Antibody variants against the ribosomal silencing factor RsfS

The target was RsfS from Nitrospinota: MRESLSELQQLVVDAATEKKASNIILLDLRNRTDLTDYFLICSGNSKVQVQAIADNILEKTSGTPYDAVAQEGYQQGNWVILDLGDMIVHIFLQEVRTHFDLERLWGDVPVIAAMSE

The starting binder was an antibody Fv: VH: QVQLVQSGAEVKKPGASVKVSCKASGYTFKYYPIHWVRQAPGQGLEWMGYIEIILGNTNYHQNFKDRVTMTRDTSISTAYMELSRLRSDDTAVYYCARNRGVALMDAQFEPWGQGTTVTVSS VL: DIVMSQSPSSLSASVGDRVTITCKSSQSLYPEGFPENFLAWYQQKPGKSPKLLIYWADNRASGVPDRFSGSGSGTDFTLTISSLQPEDFATYYCQQFYSGITFGQGTKLEIK

Predicted complex (target, then binder):
């Protein structure tokens, strides 16, 4: 991590890392949209791992000011969105992320932190 | 109920522009890309492009990218497609359609708007 | 663009018939390491918008009768209607979504 993380950012990064999420990227959207402040992007290597990452993030944020307001894509497990209000978490199946070059969609958004694995 | 409702029919002269609206309801607009597909009379379906909602980024089919602009207004859950420099062969029904899943690559469409007939005649 | 070729372009059939429509892609829609085919089927009745019938090649969309089924993998795909009903007379399209978006030219199913 290149900067100090906020409480929310650290909580989500830790929850994702606990389930061995890879290729974690934190993006700053505050100057690009008013729909959310941050994207957190990460990957799992299987549908089961993607779902486990999502489950752990939801568990760690439940009962905090960061309760999820929505989740989408969980059943398919190839691209899961968790909307925490100030942050939207994107959990990819890594092969989908790589084959379709999906993070190019956000390539001009400032990066706060990046963790290669 | 998940629904896309489009603006009404348009009659245009060659060289003009048309802007079609697509109002979403029954789901959270920002999570799902909106695609635009057209169908000329008696013809099949032709994909024009998409817009993803959070950032407003677009991807246009090469046949349209010099003439099409796709936008959205998140405050009213509405997507727009504008086609400029209209020709008679742009006469078609124009549909908006929602990605079935939040994953951009899951570009299987449900629901579709009801369609907007655009007629280009001199 | 991936070219999608449907066969036949049109056919006539009677209520109760088993109907088969094929769709061929110019390249595989079943990529290495991903367990799904990037193929969908739509039904369109005159004057109406298309309706999703089959997603990921072999899954029926919500509310679609079980007489509709999708099959195939790679480049060759089939839509089957096991016992044709009066409401099934329509035009059917396949669609790939692996690389860009393209549709087959359509198959018009008419009453005999």
């Amino acid at each position: 991590m290149r900067e100090s993380l906020s409480e929310l950012q650290q909580l989500v990064v830790d929850a994702a890392t606990e389930k061995k999420a890879s290729n974690i990227i934190l993006l700053d959207l505050r100057n690009r949209t008013d729909l959310t402040d941050y994207f957190l992007i990460c990957s799992g290597n299987s549908k089961v791992q993607v779902q486990a990452i999502a489950d752990n993030i939801l568990e760690k944020t439940s009962g905090t000011p960061y309760d999820a307001v929505a989740q989408e894509g969980y059943q398919q497990g190839n691209w899961v969105i968790l909307d925490l209000g100030d942050m939207i978490v994107h959990i990819f199946l890594q092969e989908v992320r790589t084959h379709f070059d999906l993070e190019r969609l956000w390539g001009d958004v400032p990066v706060i932190a990046a963790m290669s694995e | 109920q998940v629904q896309l409702v489009q603006s009404g029919a348009e009659v245009k002269k060659p060289g003009a522009s048309v802007k079609v609206s697509c109002k979403a309801s029954g789901y959270t607009f920002k999570y799902y890309p909106i695609h635009w597909v057209r169908q000329a009379p008696g013809q099949g379906l032709e994909w024009m492009g998409y817009i993803e909602i959070i950032l407003g980024n677009t991807n246009y089919h090469q046949n349209f990218k010099d003439r099409v602009t796709m936008t959205r207004d998140t405050s009213i859950s509405t997507a727009y497609m504008e086609l400029s420099r209209l020709r008679s062969d742009d006469t078609a029904v124009y549909y908006c359609a929602r990605n079935r899943g939040v994953a951009l690559m899951d570009a299987q469409f449900e629901p579709w708007g009801q369609g907007t007939t655009v007629t280009v005649s001199s | 663009d991936i070219v999608m070729s449907q066969s036949p372009s049109s056919l006539s059939a009677s209520v109760g018939d088993r109907v088969t429509i094929t769709c061929k892609s110019s390249q595989s829609l079943y990529p290495e390491g991903f367990p799904e085919n990037f193929l969908a089927w739509y039904q369109q009745k005159p004057g109406k918008s298309p309706k999703l019938l089959i997603y990921w090649a072999d899954n029926r969309a919500s509310g679609v009768p079980d007489r509709f089924s999708g099959s195939g993998s790679g480049t060759d795909f089939t839509l089957t209607i096991s016992s044709l009903q009066p409401e099934d007379f329509a035009t059917y399209y396949c669609q790939q979504f692996y690389s860009g978006i393209t549709f087959g030219q359509g198959t018009k199913l008419e009453i005999k």

Antibody residues are marked HC (heavy chain) or LC (light chain) and numbered sequentially along each chain; unmarked residues belong to RsfS. All structures were models, and all effects on binding were computed from them rather than measured.

The site spanned several strands and the helices and loops beside them. HC CDR1 lay against Ala70 and Asp83, while HC CDR2 met the loop running from Leu29 to Leu35. HC CDR3 crossed the strand residues Glu72, Trp79 and Ile81 and reached the helix bearing Val96 and Phe100, which the LC also touched. Each step was compared with the reference, the best design up to that point.

The first step put asparagine in place of HC Tyr31, and predicted affinity was far lower. The tyrosine had rested on Ala70 and Asp83 and hydrogen-bonded to the latter. Asparagine is probably too short to do both, although the variant could not be placed reliably enough to tell.

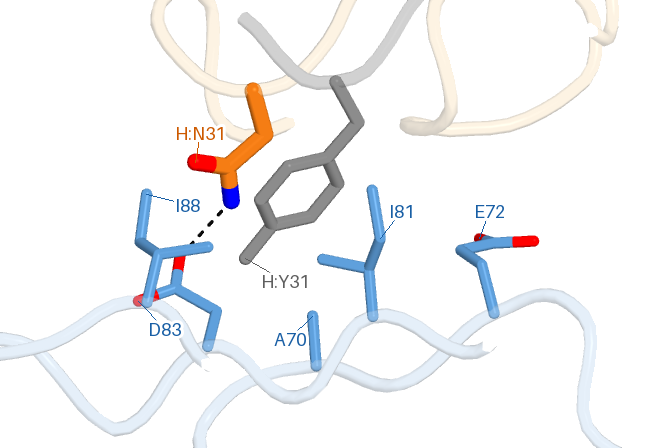
Asparagine (orange) in place of HC Tyr31 (gray), with target residues including Ala70 and Asp83 in blue. Each close-up shows one of several predicted models, with close polar atoms joined by dashes; the description keeps to bonds found in a majority of the models.

Isoleucine in place of HC Met105, together with serine in place of LC Phe34, was predicted to be neutral. The isoleucine kept the methionine's contacts with Asn78, Val96 and Phe100 and added Trp79. The serine only grazed Asn78, where the phenylalanine had covered Asn78, Leu93 and Val96. Either that ring contributed little or the swaps offset each other.

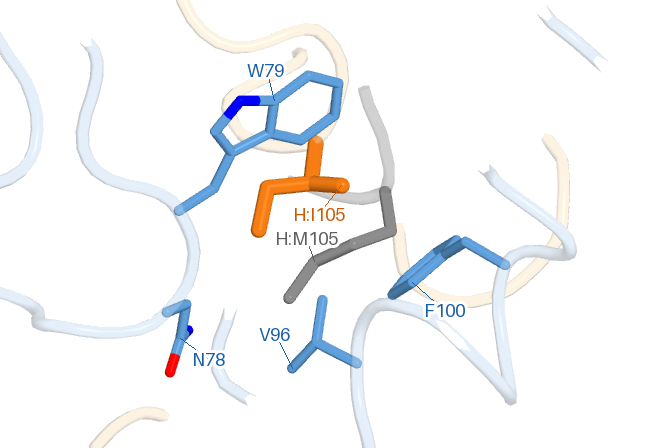
Isoleucine in place of HC Met105, with Asn78, Trp79, Val96 and Phe100.

Alanine in place of HC Val102, in CDR3, left predicted affinity about the same. The contact with Glu72 survived and the one with Ile81 was lost, suggesting that valine drew little from touching Ile81.

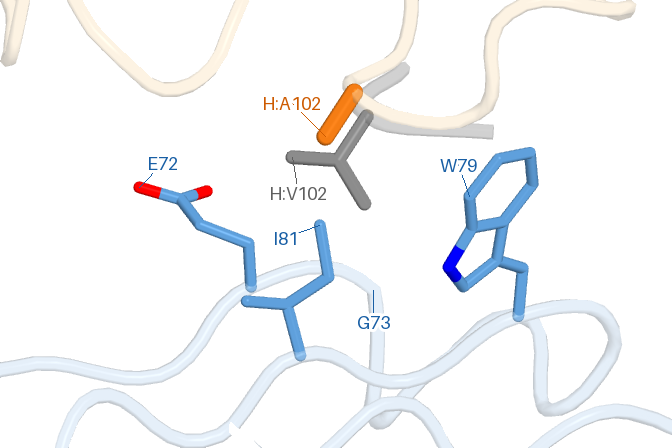
Alanine in place of HC Val102, near Glu72, Trp79 and Ile81.

With leucine in place of HC Ile53 and tyrosine in place of HC Leu55, the design underperformed badly in silico. HC Ile53 had only brushed Leu35, whereas HC Leu55 had nestled among Leu29, Arg32 and Trp106. A tyrosine might have crowded that spot, but no dependable model of the complex emerged, and neither swap was tried alone.

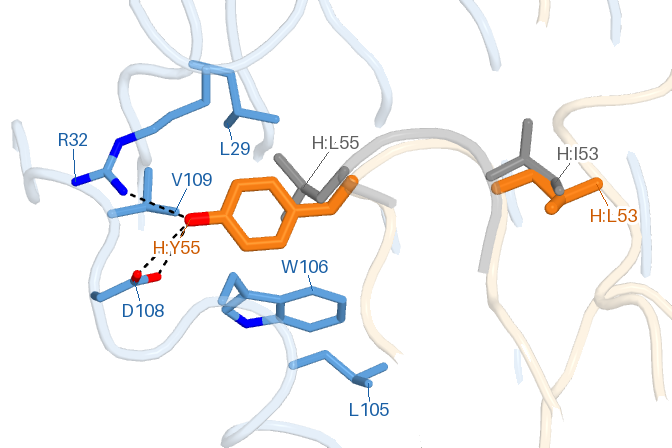
Leucine in place of HC Ile53 and tyrosine in place of HC Leu55, with Leu29, Arg32 and Trp106.

Leucine in place of LC Pro31, paired with valine in place of LC Phe34, gave much higher predicted affinity. The proline had made no lasting contact, but the leucine lay against Val96 and His99 on the helix. The valine only skimmed the residues the phenylalanine had covered. New hydrophobic packing on the helix was a plausible cause, though the credit belonged to the pair. Both CDR1 swaps were carried into the new reference.

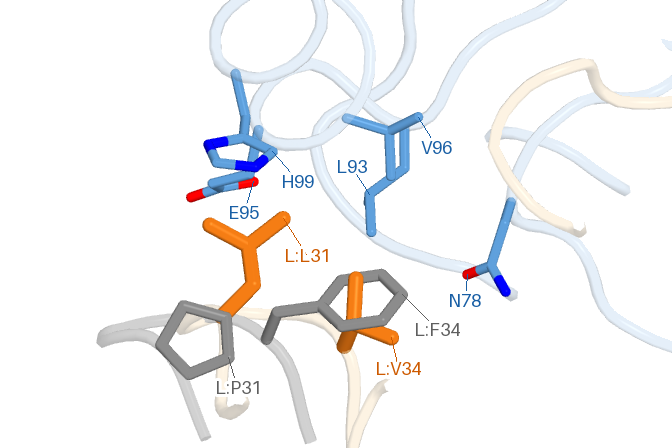
Leucine in place of LC Pro31 and valine in place of LC Phe34, with Asn78, Leu93, Val96 and His99.

Proline in place of HC Met105 was predicted to be neutral. It gave up Asn78, kept Trp79, Val96 and Phe100, and picked up Leu102, apparently an even trade on this largely nonpolar patch.

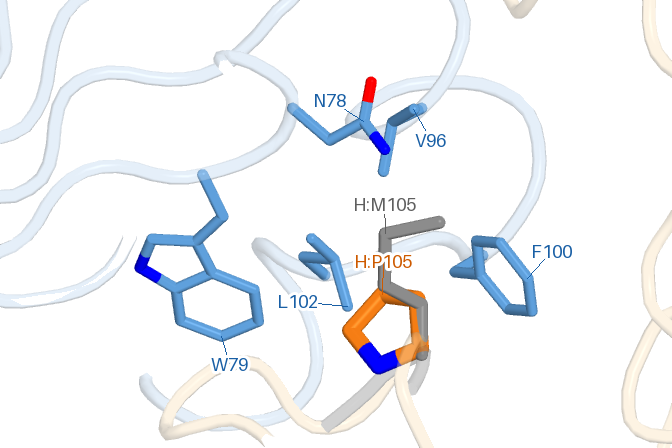
Proline in place of HC Met105, with Trp79, Val96, Phe100 and Leu102.

Predicted affinity fell with tyrosine in place of LC Leu31. The ring met His99 and Phe100, and a hydrogen bond formed to the Glu95 backbone, but the Val96 contact disappeared. Nearby, LC Tyr98 stopped packing against His99 and exchanged its backbone hydrogen bond to that residue for a side-chain one. The new polar contacts seemingly did not repay the lost packing.

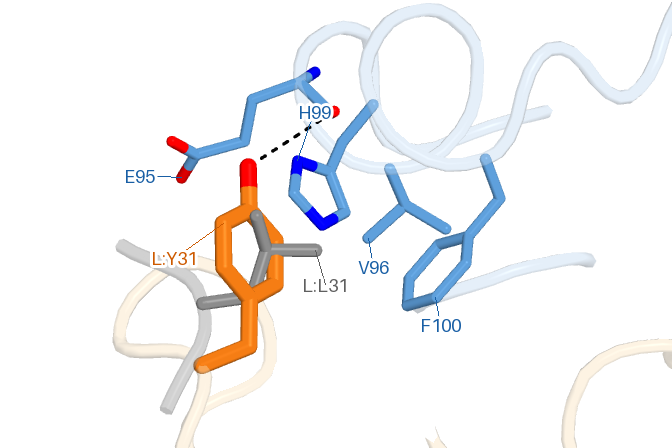
Tyrosine in place of LC Leu31, with Glu95, Val96, His99 and Phe100.

Glycine in place of HC Met105 performed about as well as the reference in silico. Of the methionine's contacts with Asn78, Trp79, Val96 and Phe100, only a faint touch on Phe100 remained. Well connected as it looked, this side chain evidently added little net benefit.

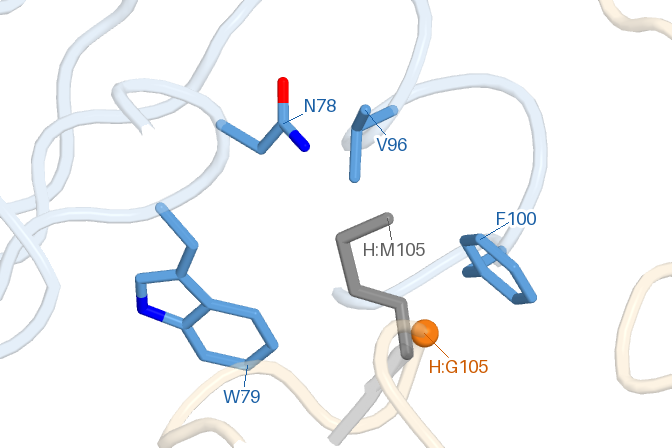
Glycine in place of HC Met105, with Asn78, Trp79, Val96 and Phe100.

Valine in place of HC Tyr31 was predicted to be deleterious. It made no consistent contact with RsfS, forfeiting both the packing and the hydrogen bond to Asp83. Small polar and small nonpolar residues had now both fallen short here, pointing to a need for tyrosine's reach.

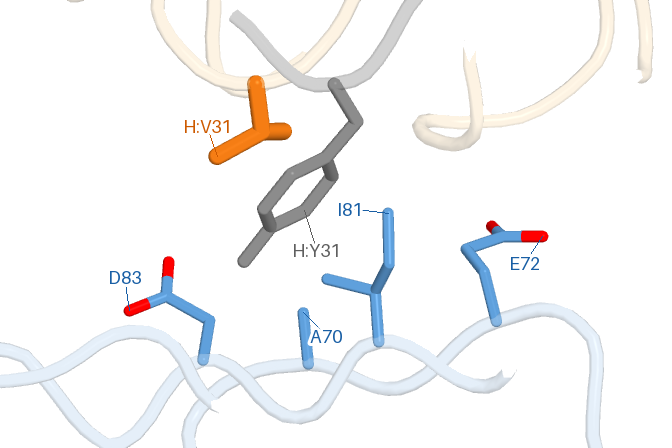
Valine in place of HC Tyr31, with Ala70 and Asp83.

Histidine in place of LC Leu31 underperformed in silico. It lay against Glu95 and His99 but, like tyrosine, missed Val96. An aliphatic side chain seemed a better partner for that valine than either ring.

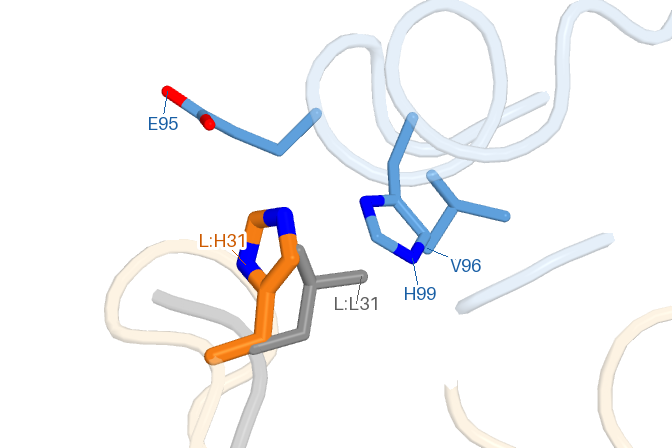
Histidine in place of LC Leu31, with Glu95, Val96 and His99.

The next step combined valine in place of HC Tyr31 with valine in place of HC Ala103, and predicted affinity was far lower. HC Val31 again lost hold of the target, while HC Val103 added Ile81 to the alanine's contact with Trp79. That extra packing brought no rescue, and the contacts did not explain why the drop exceeded that of HC Val31 alone.

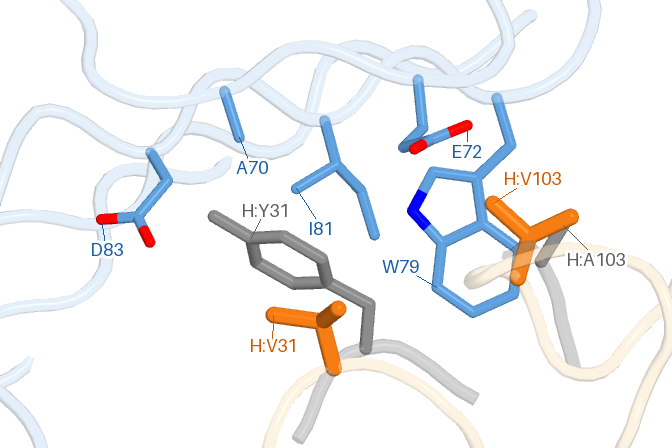
Valines in place of HC Tyr31 and HC Ala103, with Ala70, Trp79, Ile81 and Asp83.

Methionine in place of LC Phe97, in CDR3, was predicted to be beneficial and entered the reference. Old and new side chains alike scarcely reached Phe100, though LC Leu31 gained a contact with Glu95. The direct contacts offered no explanation; a small adjustment of the neighbouring loops was one possibility.

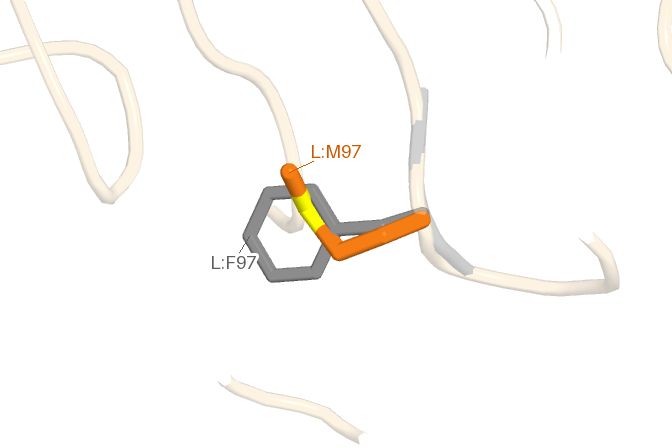
Methionine in place of LC Phe97, with no target residue near enough to be drawn.

Aspartate in place of HC Lys30 lowered predicted affinity. Packing against Leu35 persisted, but the salt bridge to Asp83 was gone. Elsewhere, HC Leu55 lost Val109 and LC Val34 settled against Asn78. The likeliest cost was the charge reversal near the target's carboxylate.

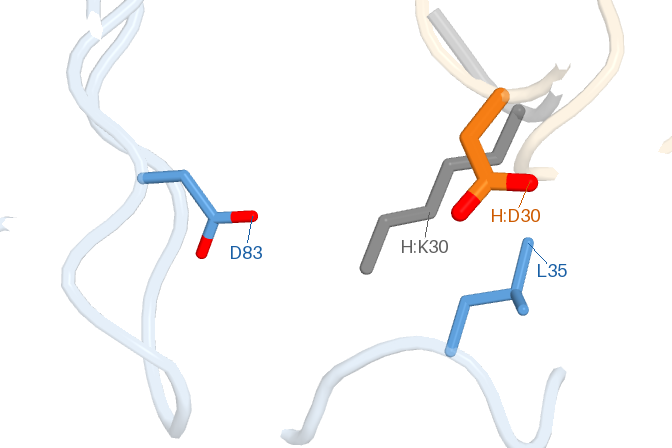
Aspartate in place of HC Lys30, with Leu35 and Asp83.

Tryptophan in place of HC Val102 outperformed the reference by a wide margin in silico. Where valine had touched only Glu72 and Ile81, the indole also spread over Ala70 and Gln71, and the residue's backbone hydrogen-bonded to Glu72. A broad, flat ring probably suited this stretch of sheet by burying more of it. In CDR2, HC Ile54 gained Ile88 and HC Asn57 a hydrogen bond to Arg32.

There were apparent costs too. HC Asp106 came close to the similarly charged Glu72, HC Leu55 left Trp106, and Glu95 lost both its packing with LC Leu31 and its hydrogen bond to the LC Gly33 backbone. The gains evidently outweighed them, and the swap was carried forward.

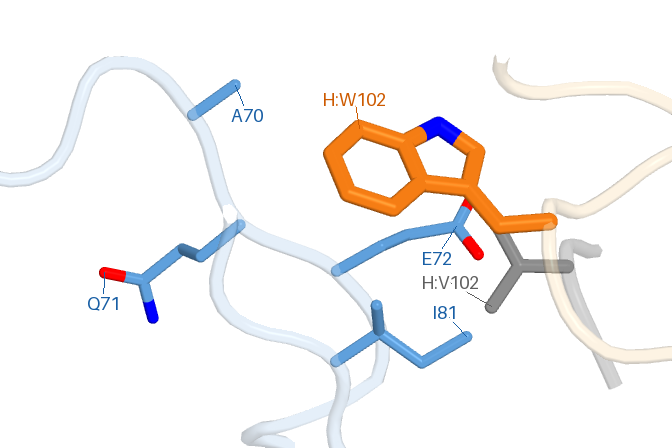
Tryptophan in place of HC Val102, with Ala70, Gln71, Glu72 and Ile81.

Arginine in place of HC Lys30 was predicted to be neutral. It preserved the salt bridge to Asp83, so the positive charge seemed to matter more than which side chain supplied it.

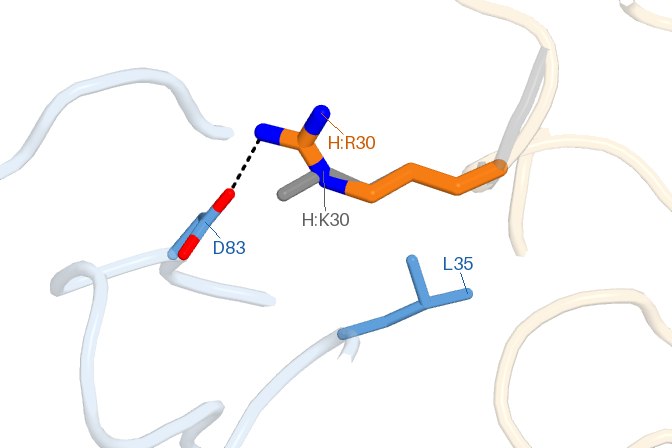
Arginine in place of HC Lys30, with Leu35 and Asp83.

Predicted affinity hardly moved with methionine in place of HC Leu104. Both leaned on Trp79, as might be expected of hydrophobic side chains of similar size.

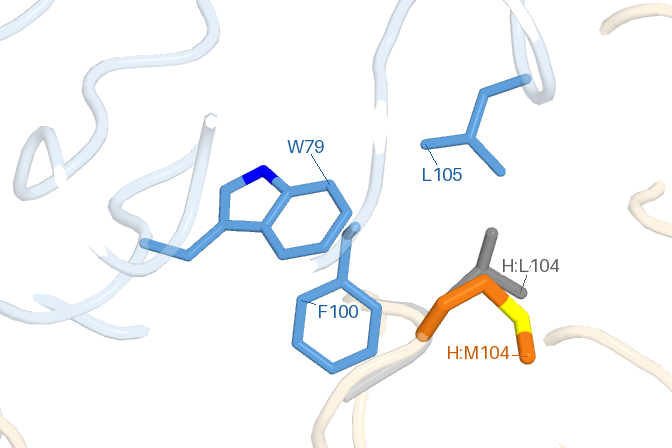
Methionine in place of HC Leu104, with Trp79, Phe100 and Leu105.

Leucine in place of HC Trp102 was predicted to be strongly deleterious. Its contacts shrank to Glu72 and Ile81, as with valine, and the backbone hydrogen bond vanished. HC Ile54 also lost Ile88, and LC Leu31 traded Val96 for Glu95. Renewed packing on Leu105 and Trp106 and relief of the charge pairing at Glu72 did not compensate. Hydrophobicity alone appeared insufficient without the breadth of the indole.

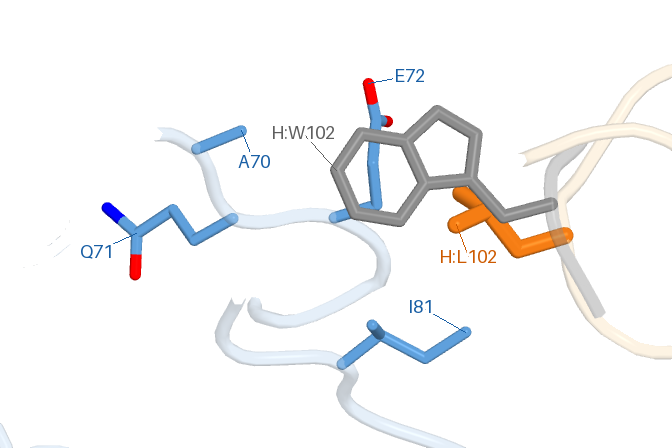
Leucine in place of HC Trp102, with Ala70, Gln71, Glu72 and Ile81.

The best design overall carried HC Trp102, LC Leu31, LC Val34 and LC Met97. Its interface was modelled with confidence, and its predicted affinity was far higher than that of the start.

Its sequence was: VH: QVQLVQSGAEVKKPGASVKVSCKASGYTFKYYPIHWVRQAPGQGLEWMGYIEIILGNTNYHQNFKDRVTMTRDTSISTAYMELSRLRSDDTAVYYCARNRGWALMDAQFEPWGQGTTVTVSS VL: DIVMSQSPSSLSASVGDRVTITCKSSQSLYLEGVPENFLAWYQQKPGKSPKLLIYWADNRASGVPDRFSGSGSGTDFTLTISSLQPEDFATYYCQQMYSGITFGQGTKLEIK

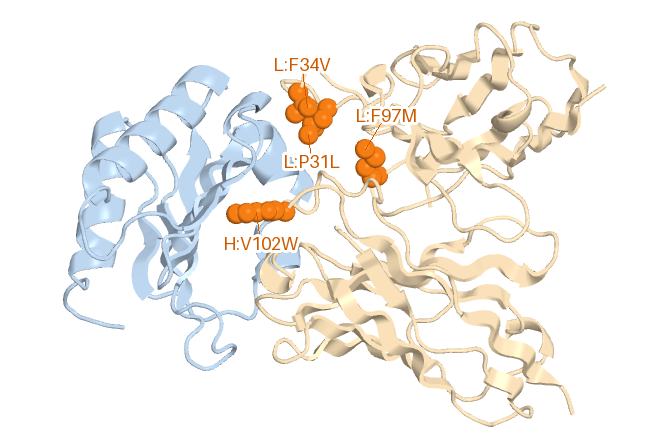
The whole final complex, with RsfS in pale blue, the antibody in pale orange and the side chains that differ from the start as orange spheres.

Against RsfS, the predictions favored large aromatic side chains on the strands: tryptophan at HC 102 across Ala70, Gln71, Glu72 and Ile81, and tyrosine at HC 31 reaching Ala70 and Asp83. They also favored a positive charge at HC 30, either lysine or arginine, to pair with Asp83. On the helix, they preferred leucine at LC 31 against Val96 and His99, with valine accompanying it at LC 34, while methionine at LC 97 seemed to help indirectly. HC 105 tolerated very different residues, and HC 104 accepted either leucine or methionine.

The swaps to avoid, by the same predictions, were smaller residues in place of HC Tyr31 or HC Trp102, an acid at HC 30, polar rings at LC 31, and the combination of leucine at HC 53 with tyrosine at HC 55.